Side chains of a nanobody against a bacterial ABM domain-containing protein

An arginine stands on a helix at one end of the binding site, next to a loop, with exposed nonpolar side chains and two glutamates farther along the surface. The site belongs to a bacterial ABM domain-containing protein, and the binder is a nanobody. All structures and binding outcomes here are computed, not measured.

The target sequence is: MAATYLNNVRVRCKEGCEDKFIAETKQWVNPEGMLDAYWAKTGERSYCFVGLWESEEKLVAARPVMIEHLNRVREFFEELSPDLGVTDPVSGSVVTHKA

The starting nanobody is: QVQLQESGGGSVQAGGSLRLSCVASGSISSFNFMDWYRQAPGKQRELVAGIFSDGRTVYGDFVKGRFTISRDNAKNTVYLQMDSLKPEDTAVYYCAAIRKLKGGKYEYYWGHGTQVTVSS

Predicted complex (target, then binder):
């Protein structure tokens, strides 16, 4: 099943917290409608999450679980800016897909 | 603190209509997203409809154009208009809302629920 919606979250780990954060990501279980989930290291202590979803409706339905998980790991993150807090999220409809 | 109260549930024949209301004990303009969930006995809670602060909406696949979510900020109320009801729509319907707090923490608030029963 091809994704029709995705979400992305950028974070920066506190010094010394990367191993704990990565261990937490390995415990994740995809909620209904999440097709794939990736964490990639994008720089010094910097990480990017990409979630691929069947639809926006599935992402919205999973939001309580997603927020619960974020609240558990937010202690490992440092502030990105006063306006953002510890996460920089974006989401949107898939406009092109190449397999 | 924030309280959500649903009303408008009840019993109706298949093909009928109901309008649910959810009144918040604070300004609903402070919520990033408000939605309706439902839960039938023995089933997991599922999203019915959601409305963003900018007015954009999303619906569960089972809705198929039969339900409409809307909001009235002046009345601190979110509505769910349910038309062409089916027995499969029988469930407890919950209003929910999410607010982003300082430091990027999110809080999810849930109402008490209102029963909707659709007879054949």

Numbering is sequential along each chain, with no antibody scheme. Every replacement is in the binder, and each variant is compared with the parent sequence, the best design so far.

Binder Phe33 in CDR1 rests on target Val60, and the backbone of Gly103 in CDR3 hydrogen-bonds to target Arg74. What follows from Phe33 to Tyr with Gly103 to Phe? The pair is predicted to impair binding. No reliable pose emerges, so contacts cannot explain the loss.

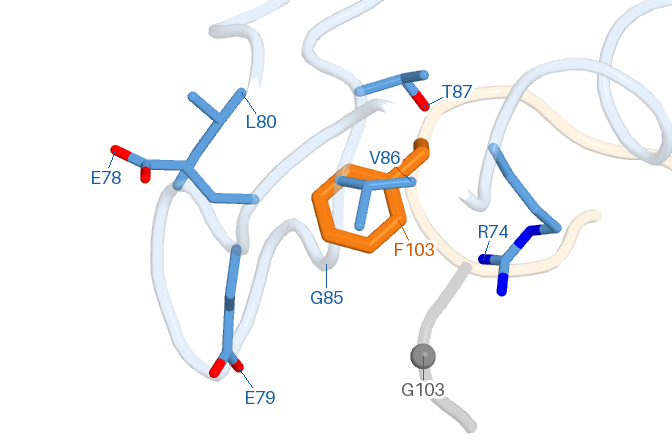
Gly103 to Phe, overlaid on the parent's pose near target Arg74 and Val86, with old side chains gray, new ones orange and target residues blue. Only one of the repeated predictions is pictured each time, with dashes for its possible hydrogen bonds; a bond that most other predictions lack is treated as absent in the text.

What about Phe33 to Ser with Gly104 to Met, where the glycine grazes target Arg74, Leu84 and Gly85? This is a poorer predicted binder, with no dependable pose. Serine may be too small to cover target Val60.

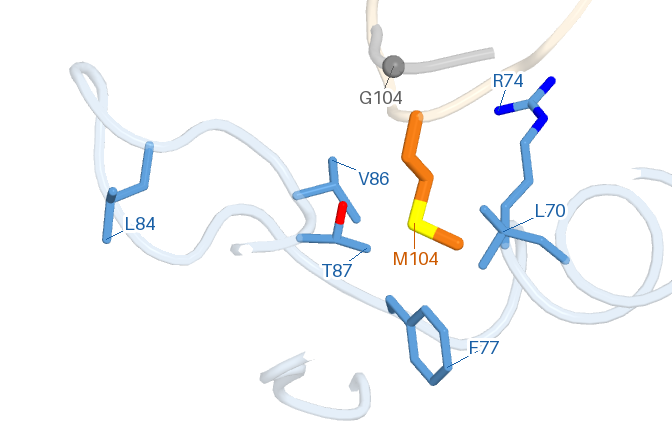
Gly104 to Met near target Arg74, Leu84 and Val86.

Binder Val58 in CDR2 touches target Glu56 and Val60, while Tyr108 in CDR3 lies against target Arg63 and Pro64. How do Val58 to Ile and Tyr108 to Arg fare? They bring a predicted loss. The pose is uncertain, but a flexible cation may cover proline less well than a ring does.

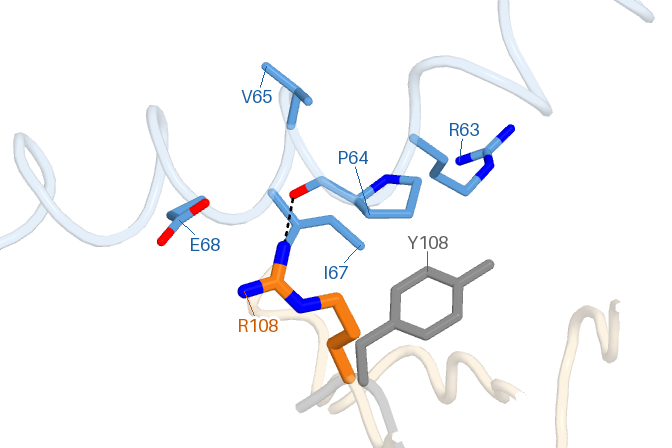
Tyr108 to Arg near target Arg63 and Pro64.

Binder Arg56 forms a salt bridge with target Glu56, and Lys100 brushes target Asp83 and Leu84. What do Arg56 to Asn and Lys100 to Leu do? The variant is predicted to bind more weakly. Its placement is unresolved, though both replacements remove positive charge near target acids.

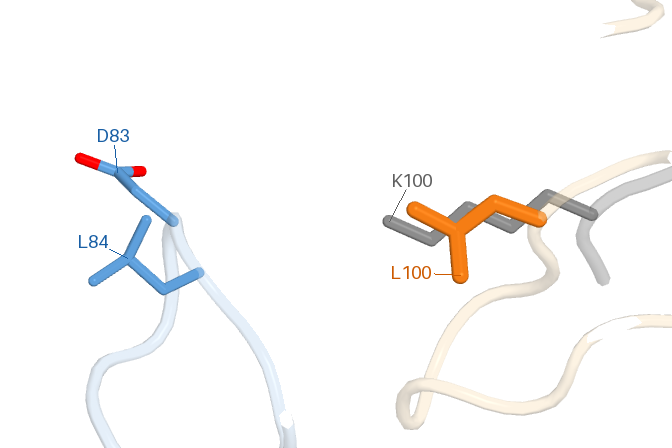
Lys100 to Leu near target Asp83 and Leu84.

Binder Asp35 has no steady contact. What if Asp35 to Phe joins Val58 to Phe, Gly104 to Ser and Tyr108 to Thr, spanning the site from target Glu56 to Arg74? The set is predicted to destabilize the complex. Without a trustworthy pose, the cause stays open.

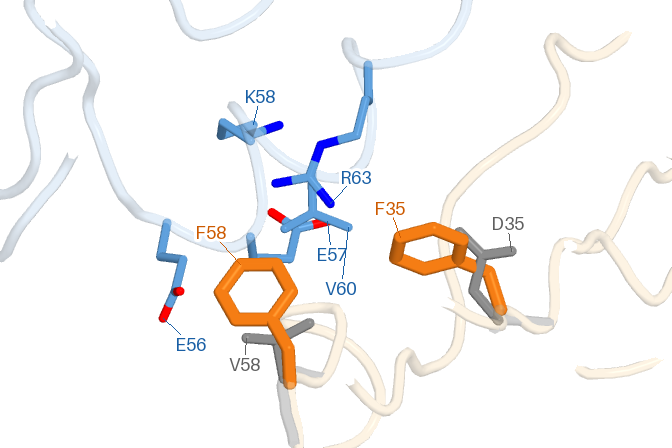
Val58 to Phe and Asp35 to Phe, overlaid on the parent's pose near target Glu56, Val60 and Arg63.

How does Asp35 to Tyr combine with Arg56 to His, at the salt bridge to target Glu56? The result is a poorer predicted binder. No clear pose forms, and histidine, shorter and mostly neutral, probably substitutes poorly for arginine.

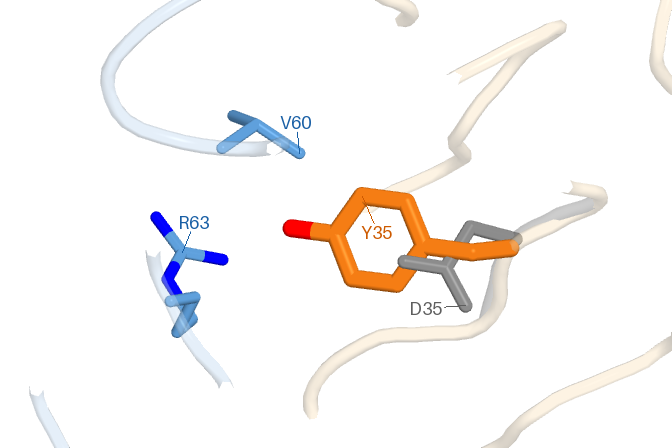
Asp35 to Tyr, overlaid on the parent's pose near target Val60 and Arg63.

Binder Lys105 lies along target Asn71 and Arg74. What comes of Lys105 to Leu with Arg56 to Glu, Lys100 to Pro and Gly104 to Ser? Together they are predicted to impair binding. The geometry is uncertain, but an acid facing target Glu56 could turn attraction into repulsion.

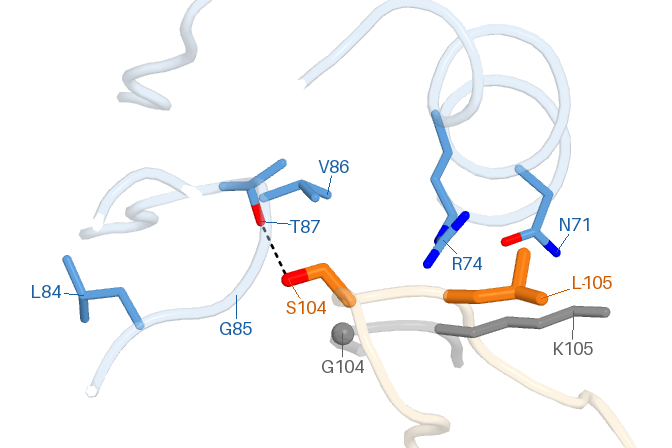
Gly104 to Ser and Lys105 to Leu near target Asn71, Arg74 and Val86.

Binder Tyr59 only skims target Glu57. What happens with Tyr59 to Arg, Asp35 to Tyr, Gly103 to Leu and Tyr108 to Phe, the last two facing target Arg74 and Pro64? The outcome is a predicted loss, and no convincing pose shows which replacement matters.

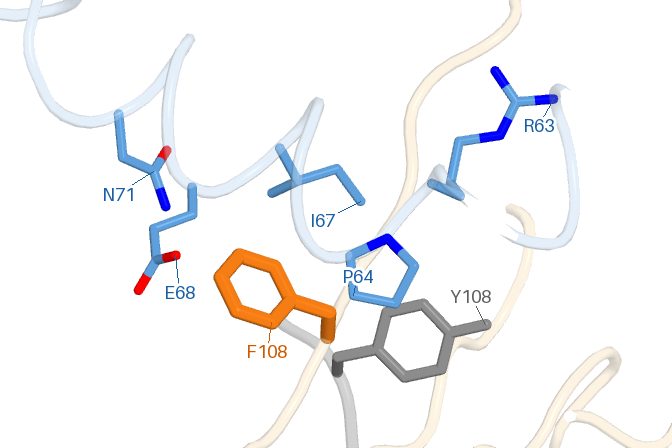
Tyr108 to Phe near target Arg63, Pro64 and Ile67.

What do Arg56 to Gln and Tyr108 to Lys do, given the old contacts with target Glu56, Arg63 and Pro64? This variant is predicted to bind more weakly. It lacks a firm pose, and giving up both a salt bridge and a ring is a plausible cause.

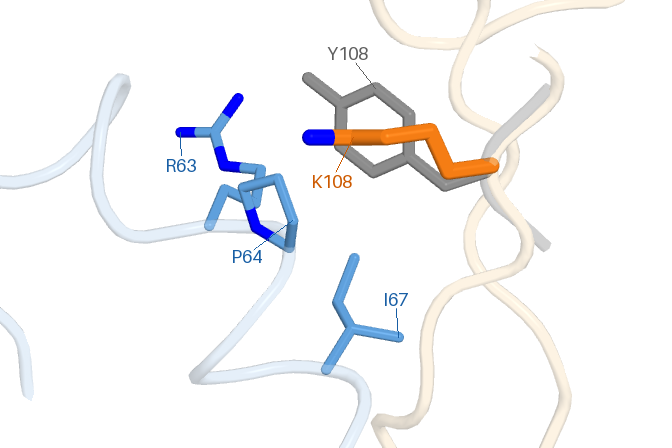
Tyr108 to Lys, overlaid on the parent's pose near target Arg63, Pro64 and Ile67.

Binder Phe52 lightly touches target Glu56, Val60 and Arg63, while Tyr106 covers target Ile67 and Leu70. How do Phe52 to Pro, Tyr106 to Ser, Phe33 to Tyr and Gly103 to Ser fare? They are predicted to destabilize the complex. No pose is reliable, though losing two rings probably reduces packing.

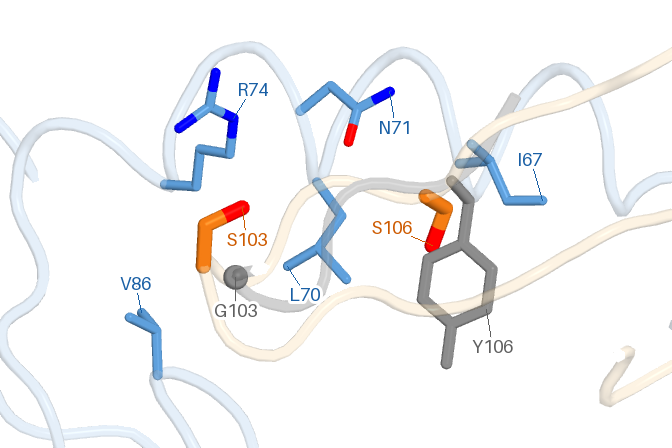
Tyr106 to Ser and Gly103 to Ser near target Ile67, Leu70 and Arg74.

What about Phe52 to Tyr with Tyr59 to Asn, at two light contacts around target Glu56 and Glu57? The pair is predicted to improve binding, and both replacements enter the parent sequence. Tyr52 hydrogen-bonds to target Glu56 and Arg63, and binder Val58 now also packs against target Glu57. Asn59 still only skims that glutamate, so the added hydroxyl is the likelier cause, although it is not tested alone.

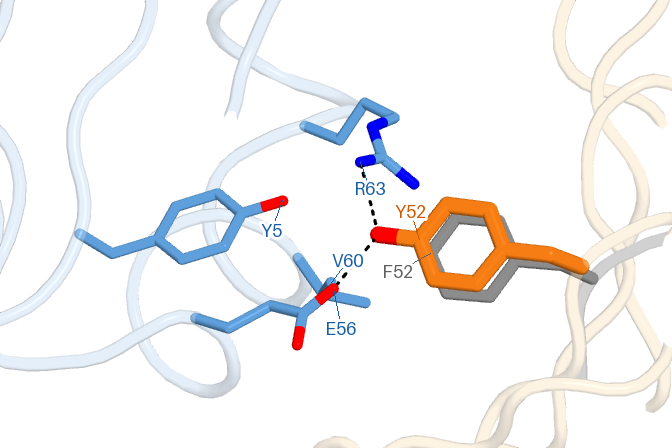
Phe52 to Tyr near target Glu56, Val60 and Arg63.

With binder Tyr52 bonded to target Glu56 and Arg63, and Gly103 to target Arg74, what do Tyr52 to Phe and Gly103 to Pro do? They cause a large predicted loss, with no settled pose. Removing the hydroxyl probably hurts, and proline may also distort CDR3.

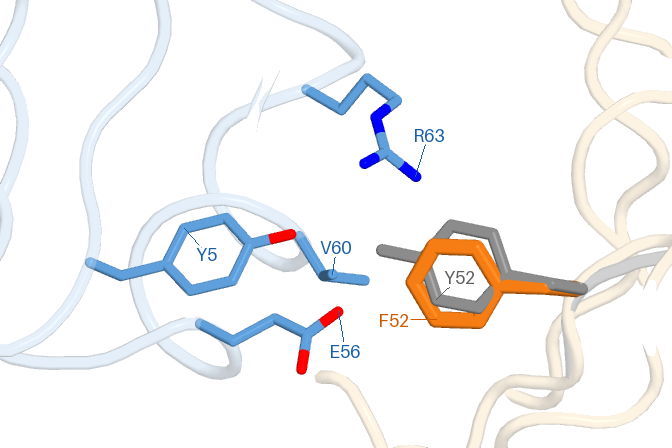
Tyr52 to Phe, overlaid on the parent's pose near target Glu56 and Arg63.

Binder Val58 contacts target Glu56, Glu57 and Val60, and Lys100 now hydrogen-bonds to the backbone of target Asp83 and Leu84. What follows from Val58 to Asn with Lys100 to Tyr? This is a far poorer predicted binder. The pose is doubtful, but either a compact nonpolar contact or lysine's amino group may be missed.

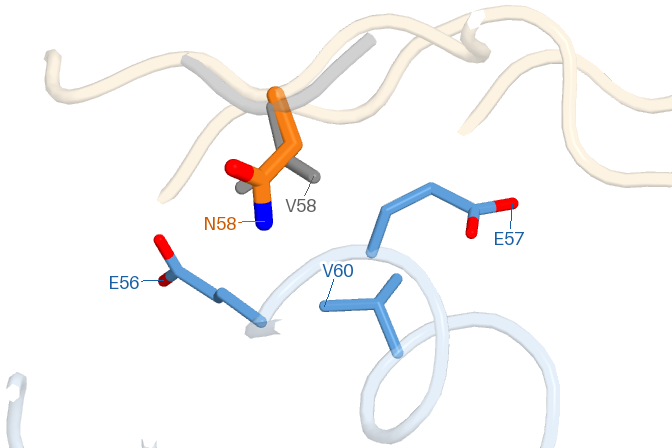
Val58 to Asn, overlaid on the parent's pose near target Glu56, Glu57 and Val60.

Binder Glu107 has no lasting contact, while Tyr108 rests on target Arg63 and Pro64. How do Glu107 to Ile and Tyr108 to Arg fare? They are predicted to impair binding. Ile107 finds no partner, and Arg108 keeps target Pro64 but loses Arg63, suggesting poorer packing than the ring gives.

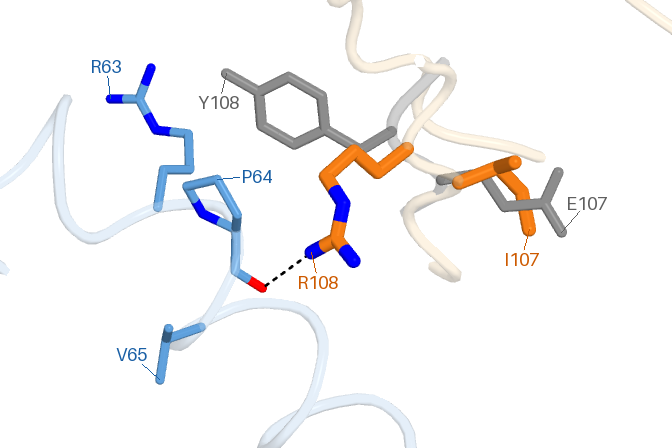
Tyr108 to Arg and Glu107 to Ile near target Arg63 and Pro64.

Binder Asn32 has no steady partner, Asp35 now grazes target Val60, and Gly103 and Lys105 both meet target Arg74. What comes of Asn32 to Asp, Asp35 to Gln, Gly103 to Asp and Lys105 to Met? The variant is predicted to bind more tightly and becomes the parent sequence. Asp103 forms a salt bridge with target Arg74 and a backbone-to-backbone hydrogen bond with Val86. Met105 packs against target Leu70, Asn71, Arg74 and Val86. Binder Tyr37 and Gly104 gain hydrogen bonds to target Ala61 and Thr87, and Tyr106 reaches target Pro89. Contacts at 32 and 35 are unchanged, so placing an acid and a neutral chain beside the arginine probably helps, though no replacement is isolated.

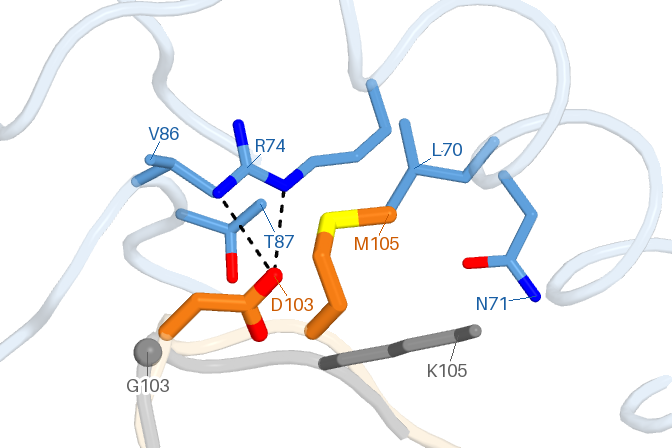
Lys105 to Met and Gly103 to Asp near target Leu70, Arg74 and Val86.

Binder Phe33 and Gln35 meet target Val60, Tyr52 bonds to target Glu56 and Arg63, and Tyr108 covers target Arg63, Pro64 and Ile67. What do Phe33 to Tyr, Gln35 to Gly, Tyr52 to Arg and Tyr108 to Arg do? They are predicted to destabilize the complex greatly. Tyr33 adds target Arg63 and Arg108 pairs with target Glu68, but Gly35 loses contact, Arg52 only grazes target Tyr5, and the Ala61 and Pro89 contacts disappear. The new salt bridge apparently cannot offset these losses.

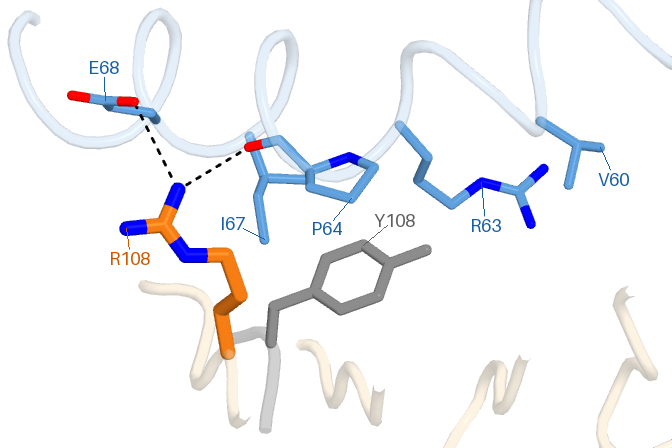
Tyr108 to Arg near target Pro64, Ile67 and Glu68.

Binder Asp103 and Met105 flank target Arg74, Gln35 grazes target Val60, and Tyr108 covers target Pro64. What about Gln35 to Asp, Asp103 to Gly, Met105 to Lys and Tyr108 to Arg? The predicted loss is large. Gly103 keeps backbone bonds to target Arg74 and Val86 but cannot make the salt bridge. Lys105 loses target Leu70 and Val86, and Arg108 holds only target Pro64. This supports the value of Asp103 and Met105, although the other replacements may contribute.

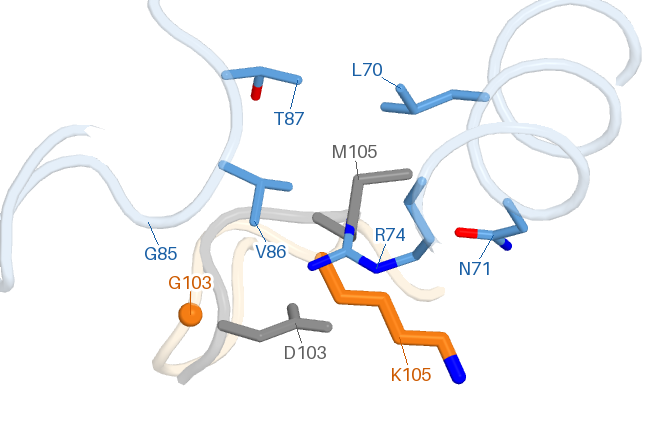
Met105 to Lys and Asp103 to Gly near target Leu70, Arg74 and Val86.

Binder Ile98 in CDR3 packs against target Arg63 and Ile67, as does Tyr108, which also covers Pro64. How do Ile98 to Gly and Tyr108 to Phe fare? The pair is predicted to improve binding greatly and is carried forward. Gly98 has no steady contact, and Phe108 keeps target Pro64 and Ile67. Binder Phe33 shifts from target Val60 to Arg63, while Gln35 packs against Val60 and hydrogen-bonds to its backbone. Removing bulk may let the surfaces settle closer, but the two effects cannot be separated.

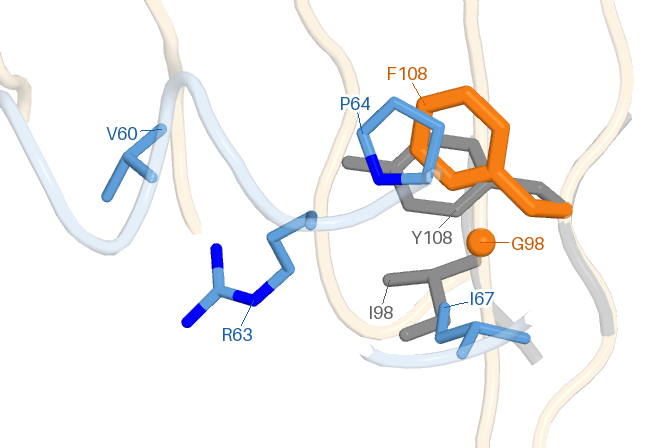
Tyr108 to Phe and Ile98 to Gly near target Arg63, Pro64 and Ile67.

Binder Val58 touches target Glu56, Glu57 and Val60, Gly104 bonds to target Thr87, Tyr106 rests on target Ile67, and Glu107 brushes it. What follows from Val58 to His, Gly104 to Ala, Tyr106 to Gly and Glu107 to Gly? The variant is predicted to bind far more weakly. With no credible pose, lost packing and an altered CDR3 shape are only possibilities.

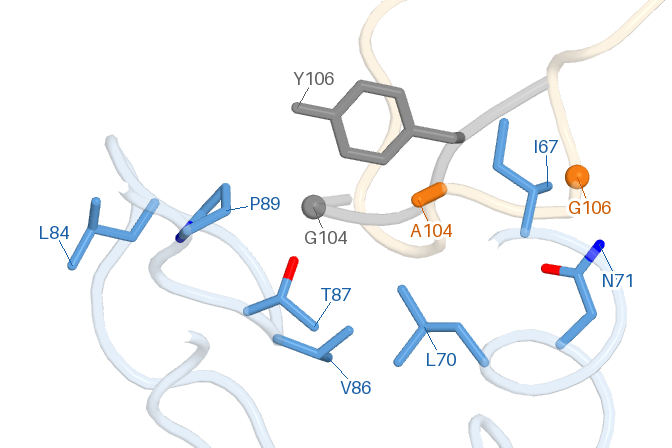
Gly104 to Ala and Tyr106 to Gly, overlaid on the parent's pose near target Ile67, Val86 and Thr87.

The best design is the variant that introduces Gly98 and Phe108, a far better predicted binder than the start, with a confidently modelled interface. Its sequence is: QVQLQESGGGSVQAGGSLRLSCVASGSISSFDFMQWYRQAPGKQRELVAGIYSDGRTVNGDFVKGRFTISRDNAKNTVYLQMDSLKPEDTAVYYCAAGRKLKDGMYEFYWGHGTQVTVSS

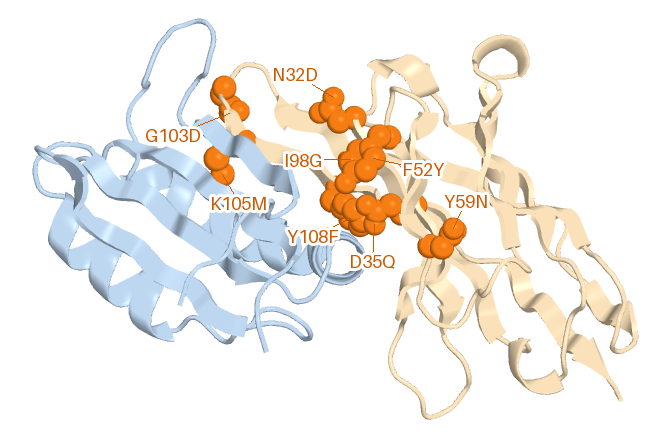
The final complex, with the target pale blue, the binder pale orange and side chains that differ from the start as orange spheres.

Around target Arg74, the predictions favor an acid at binder position 103 and a flexible nonpolar chain at 105 that reaches target Leu70 and Val86. They retain Gly104 and Lys100, both hydrogen-bonded to target Thr87. Over target Pro64 and Ile67 they favor rings, namely binder Phe108, Tyr106 and Trp110, with glycine leaving room at 98.

At target Glu56 and Arg63, they favor binder Tyr52 bridging the two, Arg56 pairing with the glutamate and Phe33 lying on the arginine. Binder Gln35 and Tyr37 hydrogen-bond to the backbone of target Val60, while Leu47 and Val58 cover that valine.

The predictions disfavor variants with a positive charge at binder position 108 or without Tyr52's hydroxyl once it is in place, as well as those replacing Arg56, Val58, Lys100, Gly104 or Tyr106. Since replacements always come in groups, these preferences remain inferences about individual side chains.